Designing a minibinder for archaeal translation initiation factor 1A

The starting design is a 94-residue minibinder that rests its first two helices, and the loop between them, against translation initiation factor 1A from a Thermoprotei archaeon.

Target sequence: MVKQVPEEEKQELRLPSEWEVVGVVTKLLGYDRLEVKCADGHTRIARIPGRFKKKVWFREGDIVLVAPWDFQAKSKADVVWRYSRDEVRELDKMGMLKFLETR

Starting design: SGNYSEEEREFLEMQVSIAKNAKKYPLVIKYYARAGEFVKERLKEIGASEEIIALQEEGASMAKKFEKLSEKEKKEFYKNAKKLIKAIKKELAQ

Predicted structure:
């Protein structure tokens, strides 16, 4: 993967495509796995692909974009993006983070 | 009408929140264009009414061609978003 380079110009906000959903990291599971509560109501175990390893550190509370697998789409996904603080603010303004208002 | 689980209600509430912001934040229109099939399939999965699904489908269709819409047609997009909000709130109030 040619990766995002964080230091240049403004980036267009990565929006979910038809195969992607926004979520929040609720638990670090080890072995490149995250538990992610997703905006569609499903909680998934998301795999961290190799292109993120050693370059992105995930933490509980991070807002991520995941792509559910074709098989077990309700429980399994790949991480495709980690949103920056500025990007999270834009998602919030759009109303995309309403699901975080659970108790 | 729906007997929605907490997670299903959260999803519907999110759709209301997004729709409310469509005029203020043009990125919402782009979201509808890109994510319309995902949202439709989730609405079907949770048993949302045919009215809600149809309004969502129509909104996504208009969003995909939004830049080519006349001003009258853009007004119909926003009217559709308001109808979607109303339809979802009606089902959540049951």
């Amino acid at each position: 993967m040619v990766k995002q380079v964080p230091e240049e110009e403004k980036q267009e906000l990565r929006l979910p495509s038809e195969w992607e959903v926004v979520g929040v990291v609720t638990k670090l599971l080890g072995y490149d796995r995250l538990e992610v509560k997703c905006a569609d109501g499903h909680t998934r175990i998301a795999r961290i692909p190799g292109r993120f390893k050693k370059k992105v550190w995930f933490r509980e509370g991070d807002i991520v974009l995941v792509a559910p697998w074709d098989f077990q789409a309700k429980s399994k996904a790949d991480v495709v993006w980690r949103y920056s603080r500025d990007e999270v603010r834009e998602l919030d303004k759009m109303g995309m983070l309403k699901f975080l208002e659970t108790r | 009408s729906g007997n929605y689980s907490e997670e299903e209600r959260e999803f519907l509430e999110m759709q209301v929140s997004i729709a409310k912001n469509a005029k203020k934040y043009p990125l919402v229109i782009k979201y509808y264009a890109r994510a319309g099939e995902f949202v439709k399939e989730r609405l079907k999965e949770i048993g949302a009414s045919e009215e809600i699904i149809a309004l969502q489908e129509e909104g996504a269709s208009m969003a995909k061609k939004f830049e080519k819409l006349s001003e009258k047609e853009k007004k119909e997009f926003y009217k559709n978003a308001k109808k979607l909000i109303k339809a979802i709130k009606k089902e959540l109030a049951q």

The binder's first helix lies along target residues 94 to 102 and also touches the region around target Asp40. Its second helix runs from target Met94 across the loop spanning Glu12 to Glu18, then reaches Asp40, His42 and Lys74. All structures and binding outcomes described here are computed, not measured. Each design adds one mutation to the parent, meaning the best design so far.

What happens when binder Ser17, in the first helix, is mutated to Gly?

Prediction: The design is expected to be a weaker binder, so the parent stays. Ser17 rests against target Gly95 and Lys98, whereas the mutant cannot be placed reliably. Glycine may both remove that contact and loosen the helix.

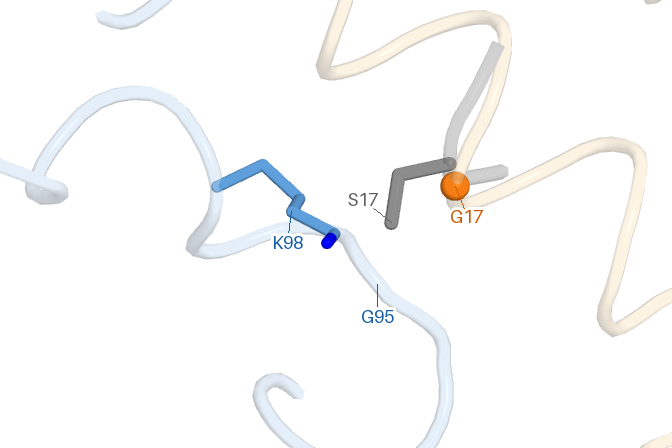
Ser17 to Gly, with the old side chain in gray, the new residue in orange, and target Gly95 and Lys98 in blue. The close-ups each come from a single predicted structure, whose polar contacts are dashed; the discussion ignores those that don't recur across predictions.

How does Tyr31 to Phe, in the binder's second helix, compare with the parent?

Prediction: Weaker binding is expected, and the mutation is dropped. Tyr31 lies against target Pro16 and Met96. Phenylalanine lacks only the hydroxyl, yet gives no dependable pose. The parent's contacts do not explain why that group matters.

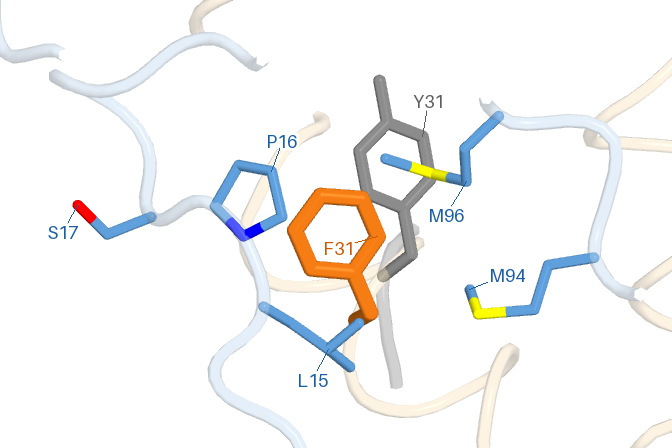
Tyr31 to Phe, overlaid on the parent's pose, near target Pro16, Met94 and Met96.

What follows from mutating binder Lys30, in the second helix, to Glu?

Prediction: This is expected to be a weaker binder, and lysine stays. Lys30 forms a salt bridge with target Glu12 and touches Leu15. The mutant's placement is uncertain, but an acid here would plausibly repel Glu12.

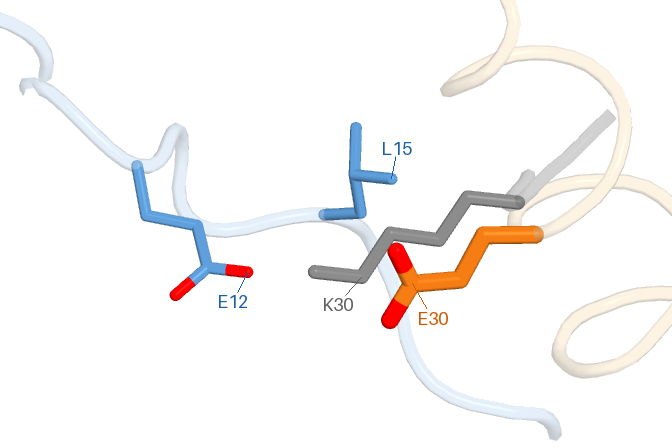
Lys30 to Glu beside target Glu12 and Leu15.

What about Lys30 to Asp at the same binder position?

Prediction: It too is expected to bind more weakly than the parent and is set aside. No reliable pose emerges. Both acids give up the positive charge that pairs with target Glu12, which suggests that the pairing is useful.

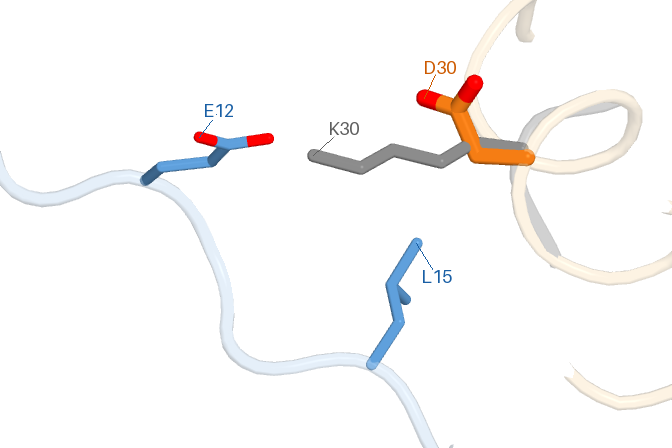
Lys30 to Asp, overlaid on the parent's pose, beside target Glu12 and Leu15.

What is the effect of Glu10 to Gly in the binder's first helix?

Prediction: The design is expected to be a much stronger binder and becomes the parent. Glu10 makes a salt bridge with target Lys37 and contacts Thr102, while Gly10 only grazes Phe99 and Thr102. These contacts do not account for the gain, though removing the side chain may give the target's C-terminal segment room to settle.

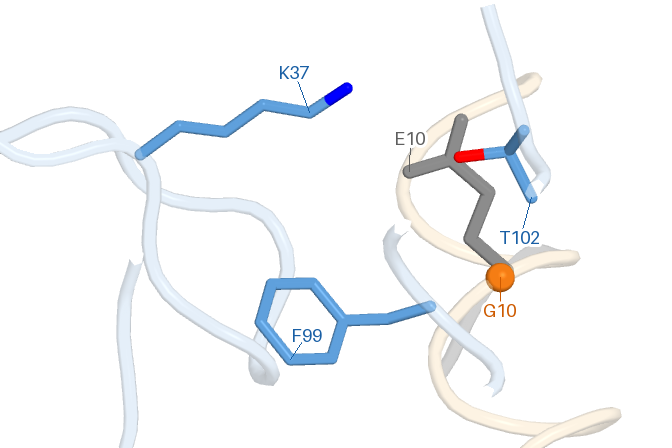
Glu10 to Gly near target Lys37, Phe99 and Thr102.

How does the binder fare with Ala35 to Tyr in its second helix?

Prediction: A much weaker binder is expected, so alanine stays. Ala35 lightly brushes target Pro16, Ser17 and Glu18, and the tyrosine design has no well-defined pose. There is probably too little space beneath this loop for a ring.

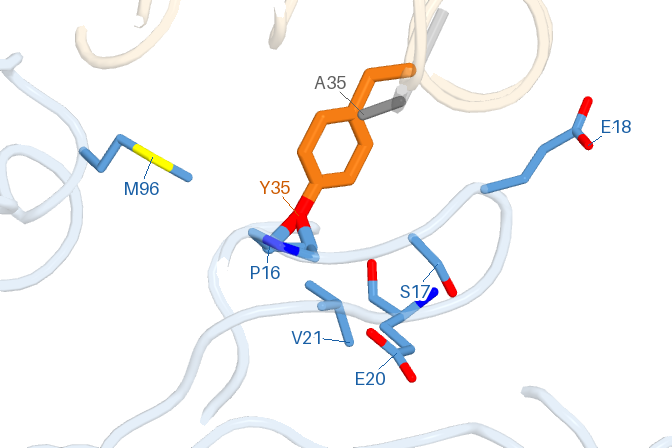
Ala35 to Tyr near target Pro16, Ser17 and Glu18.

What does Glu45 to Ala, farther along the binder's second helix, do?

Prediction: Binding is expected to be much weaker, and the parent is kept. Glu45 forms a salt bridge with target Lys74, while alanine makes no lasting contact. Binder Arg42 also loses its packing against target His42. New contacts from binder Asn21 and Leu27 to target Lys93 and Leu13, respectively, apparently do not compensate.

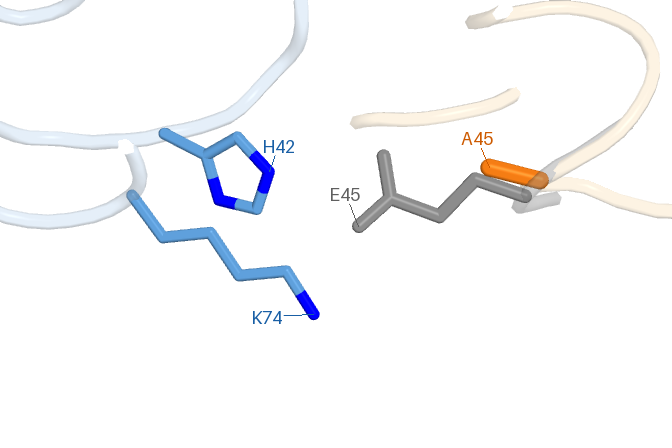
Glu45 to Ala near target His42 and Lys74.

What happens with Glu13 to Arg in the binder's first helix?

Prediction: Expected binding is essentially unchanged, and the mutation is not carried forward. Glu13 only skims target Lys98. Arginine hydrogen-bonds to the backbone of target Glu101 and touches Thr102, but packing is lost between binder Met14 and target Lys98, and between binder Arg34 and target Leu15. The gains and losses may cancel.

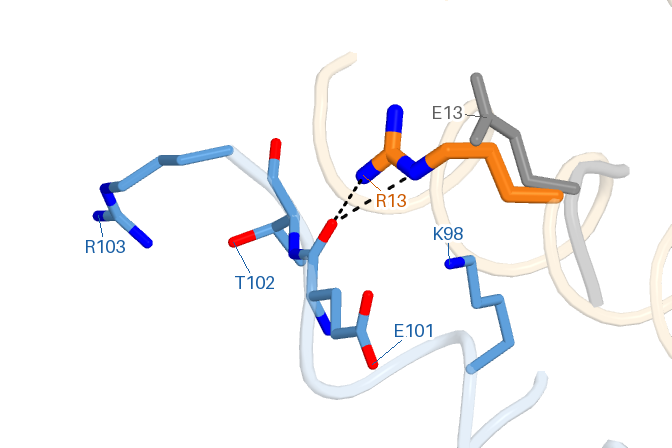
Glu13 to Arg near target Lys98, Glu101 and Thr102.

How does mutating binder Glu45 to Lys turn out?

Prediction: The design is expected to be a far weaker binder and is discarded. Lysine still reaches target Lys74, but the salt bridge gives way to two neighboring positive charges. Trading attraction for repulsion is the likely cost.

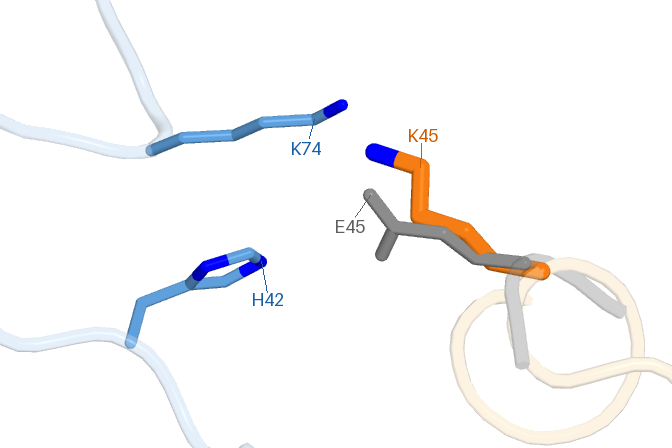
Glu45 to Lys near target His42 and Lys74.

What comes of Val28 to Met, early in the binder's second helix?

Prediction: Much weaker binding is expected, and valine remains. Val28 sits against target Met94, while the mutant cannot be positioned with confidence. The longer side chain may crowd a spot that suits a compact hydrophobic group.

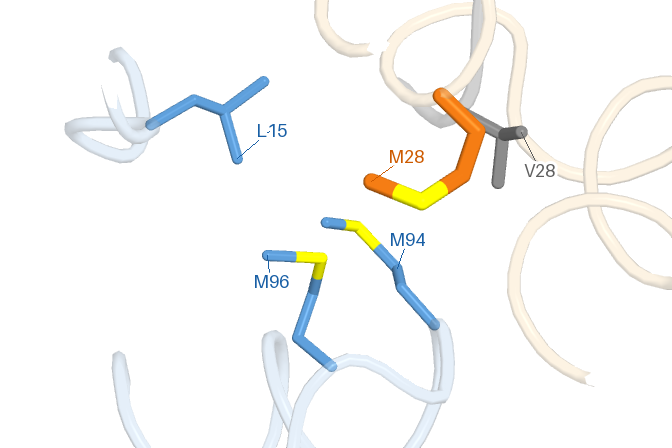
Val28 to Met near target Leu15, Met94 and Met96.

What if binder Arg42, in the second helix, is mutated to Trp?

Prediction: This design is expected to be a much weaker binder, so Arg42 stays. Both side chains lie against target Asp40 and His42, but only arginine hydrogen-bonds to the Asp40 backbone. Binder Phe11 also loses contact with Asp40, although binder Leu27 gains target Leu13. Packing alone seems a poor substitute for the hydrogen bond.

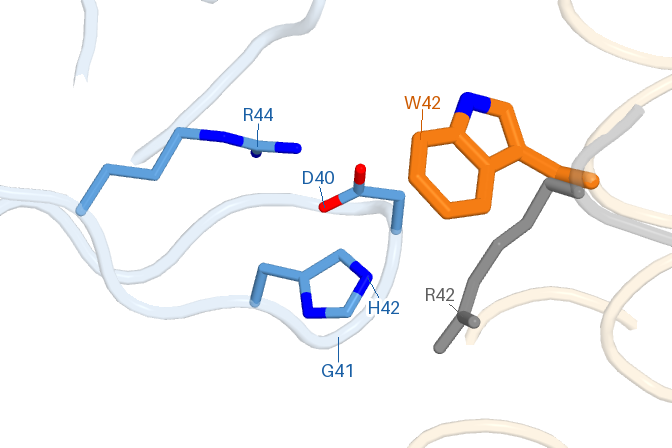
Arg42 to Trp near target Asp40, Gly41, His42 and Arg44.

How does Glu37 to Leu, in the binder's second helix, affect the design?

Prediction: A stronger binder is expected, and this becomes the parent, carrying Gly10 and Leu37. Glu37 holds its negative charge close to target Glu18. Leucine keeps the contact without the charge, presumably relieving repulsion. Binder Arg42 also gains a hydrogen bond to target His42.

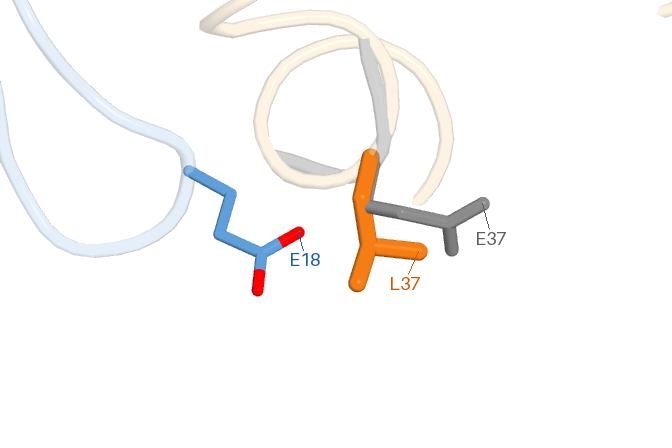
Glu37 to Leu beside target Glu18.

What results from Phe38 to Lys at the neighboring binder position?

Prediction: The mutant is expected to bind much more weakly and is not kept. Phe38 spans target Glu18, Val21 and Asp40. Lysine retains only Glu18 of these and adds a hydrogen bond to the Glu20 backbone, while binder Tyr31, Arg34 and Arg42 also lose contacts. The broad ring probably fills this site better than a slim, charged chain.

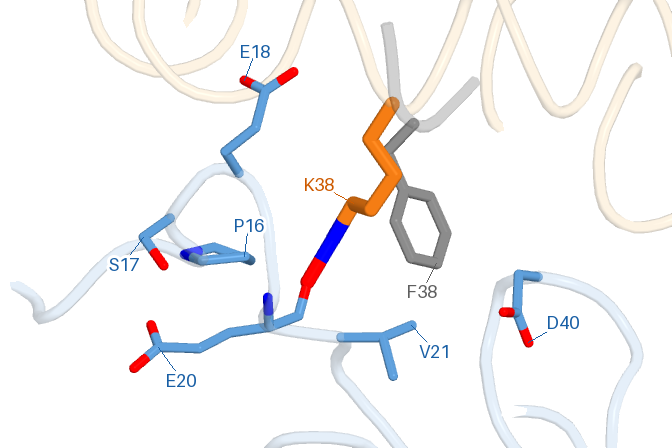
Phe38 to Lys near target Glu18, Glu20, Val21 and Asp40.

What does Tyr25 to Phe do in the loop between the binder's first two helices?

Prediction: It is expected to make a much weaker binder, and tyrosine is retained. In the parent, Tyr25 touches target Lys93 and Met94, but phenylalanine keeps only Lys93. Binder Met14 and Tyr31 lose target Phe99 and Met94, respectively, while binder Leu27 gains Leu13. The hydroxyl may help seat the binder, though no hydrogen bond explains its role.

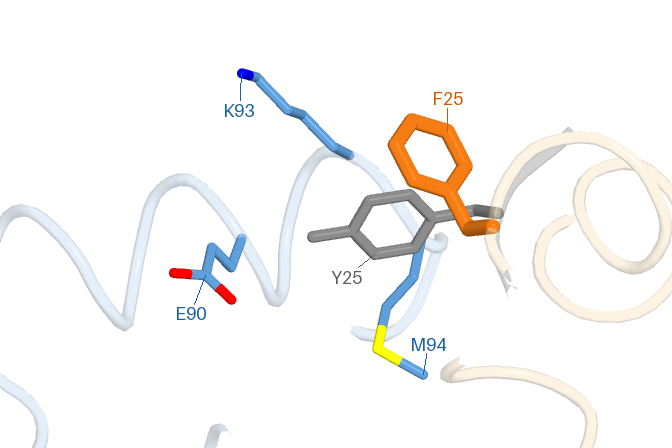
Tyr25 to Phe near target Glu90, Lys93 and Met94.

What is the outcome of Met14 to Asn in the binder's first helix?

Prediction: The design is expected to be a stronger binder, and Asn14 joins Gly10 and Leu37 in the parent. Methionine rests against target Ala39, Met96, Lys98 and Phe99. Asparagine still touches Phe99 and hydrogen-bonds to the backbone of Met96, Lys98 and Phe99. Binder Ser17 gains a hydrogen bond to the target Gly95 backbone, and some packing shifts elsewhere. An amide can both donate and accept hydrogen bonds, which likely suits this stretch of backbone.

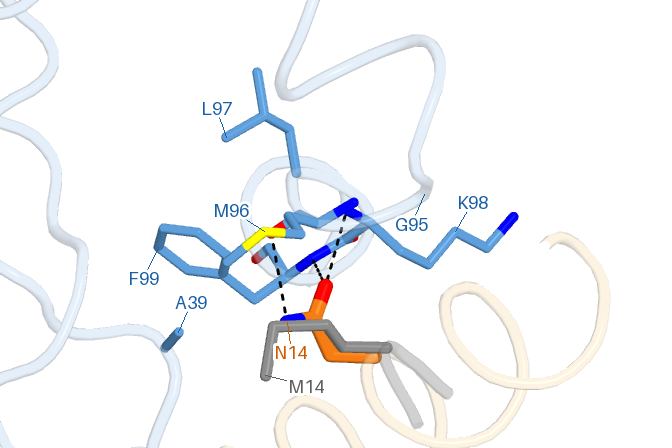
Met14 to Asn near target Ala39, Gly95, Met96, Lys98 and Phe99.

How does the design respond when binder Glu45 is mutated to Met?

Prediction: Far weaker binding is expected, leaving the parent as it is. Methionine touches target Lys74, as glutamate does, but cannot form the salt bridge. Together with the alanine and lysine results, this points to the negative charge as the useful feature.

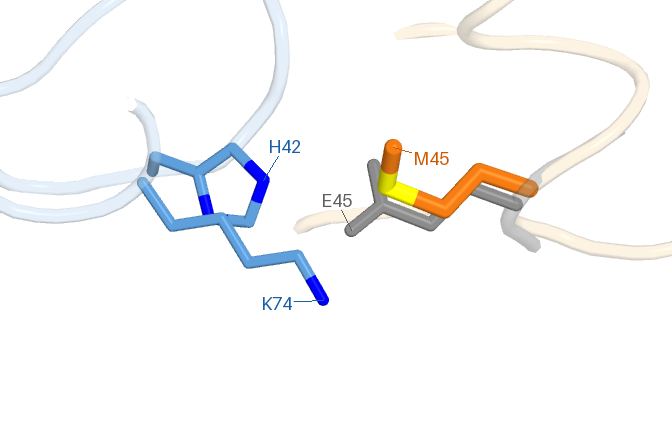
Glu45 to Met near target His42 and Lys74.

What happens when binder Asn14 is mutated to Asp?

Prediction: This is expected to be a much weaker binder, so asparagine stays. Aspartate contacts target Lys98 and Phe99 and keeps the hydrogen bonds to their backbone, but loses the one to Met96. Binder Arg34 also loses its contacts with target Pro16 and Ser17. Aspartate's side chain lacks a donor, and it may leave a negative charge facing the Met96 carbonyl.

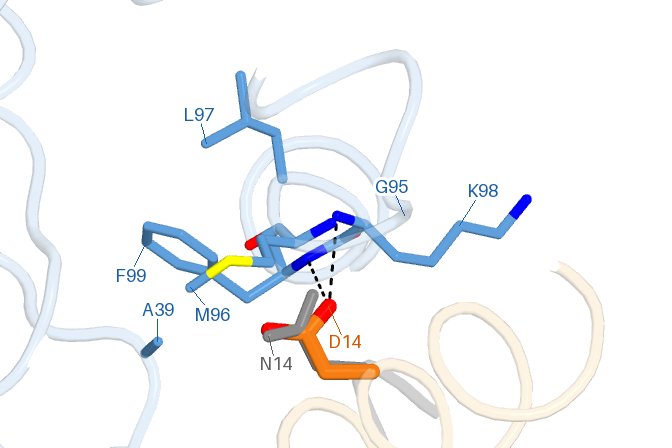
Asn14 to Asp near target Met96, Lys98 and Phe99.

The best design overall combines Glu10 to Gly, Met14 to Asn and Glu37 to Leu. It is expected to be a much stronger binder than the starting design, and its interface is predicted with confidence.

Final design: SGNYSEEERGFLENQVSIAKNAKKYPLVIKYYARAGLFVKERLKEIGASEEIIALQEEGASMAKKFEKLSEKEKKEFYKNAKKLIKAIKKELAQ

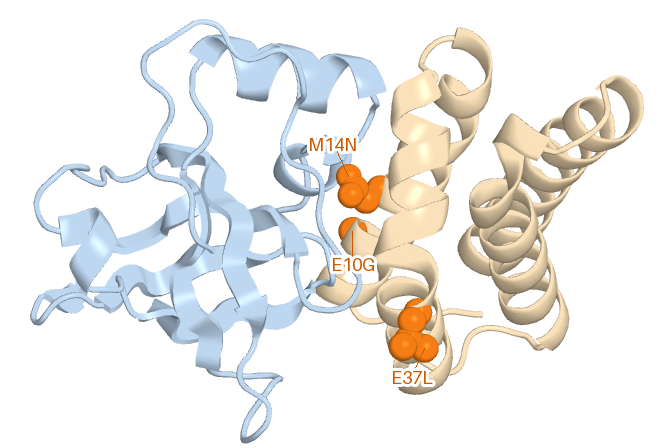
The final complex, with the target in pale blue, the binder in pale orange, and side chains that differ from the start as orange spheres.

On the binder's first helix, the predictions favor glycine over glutamate at position 10, a neutral amide at 14 and serine at 17. The last two form hydrogen bonds with the target backbone between Gly95 and Phe99. Position 13 accepts either glutamate or arginine. Around target Lys93, Met94 and Met96, the predictions favor tyrosines at binder positions 25 and 31 and a compact valine at 28.

Along the rest of the second helix, they favor charges that complement the target: binder Lys30 opposite target Glu12, binder Glu45 opposite target Lys74, and an uncharged Leu37 beside target Glu18. They also favor a small residue at binder position 35, an aromatic ring at 38, and arginine at 42 to hydrogen-bond with the target Asp40 backbone. The changes they disfavor are placing like charges together, putting an acid at 14, adding bulk at 28 or 35, and removing the hydroxyl from Tyr25 or Tyr31.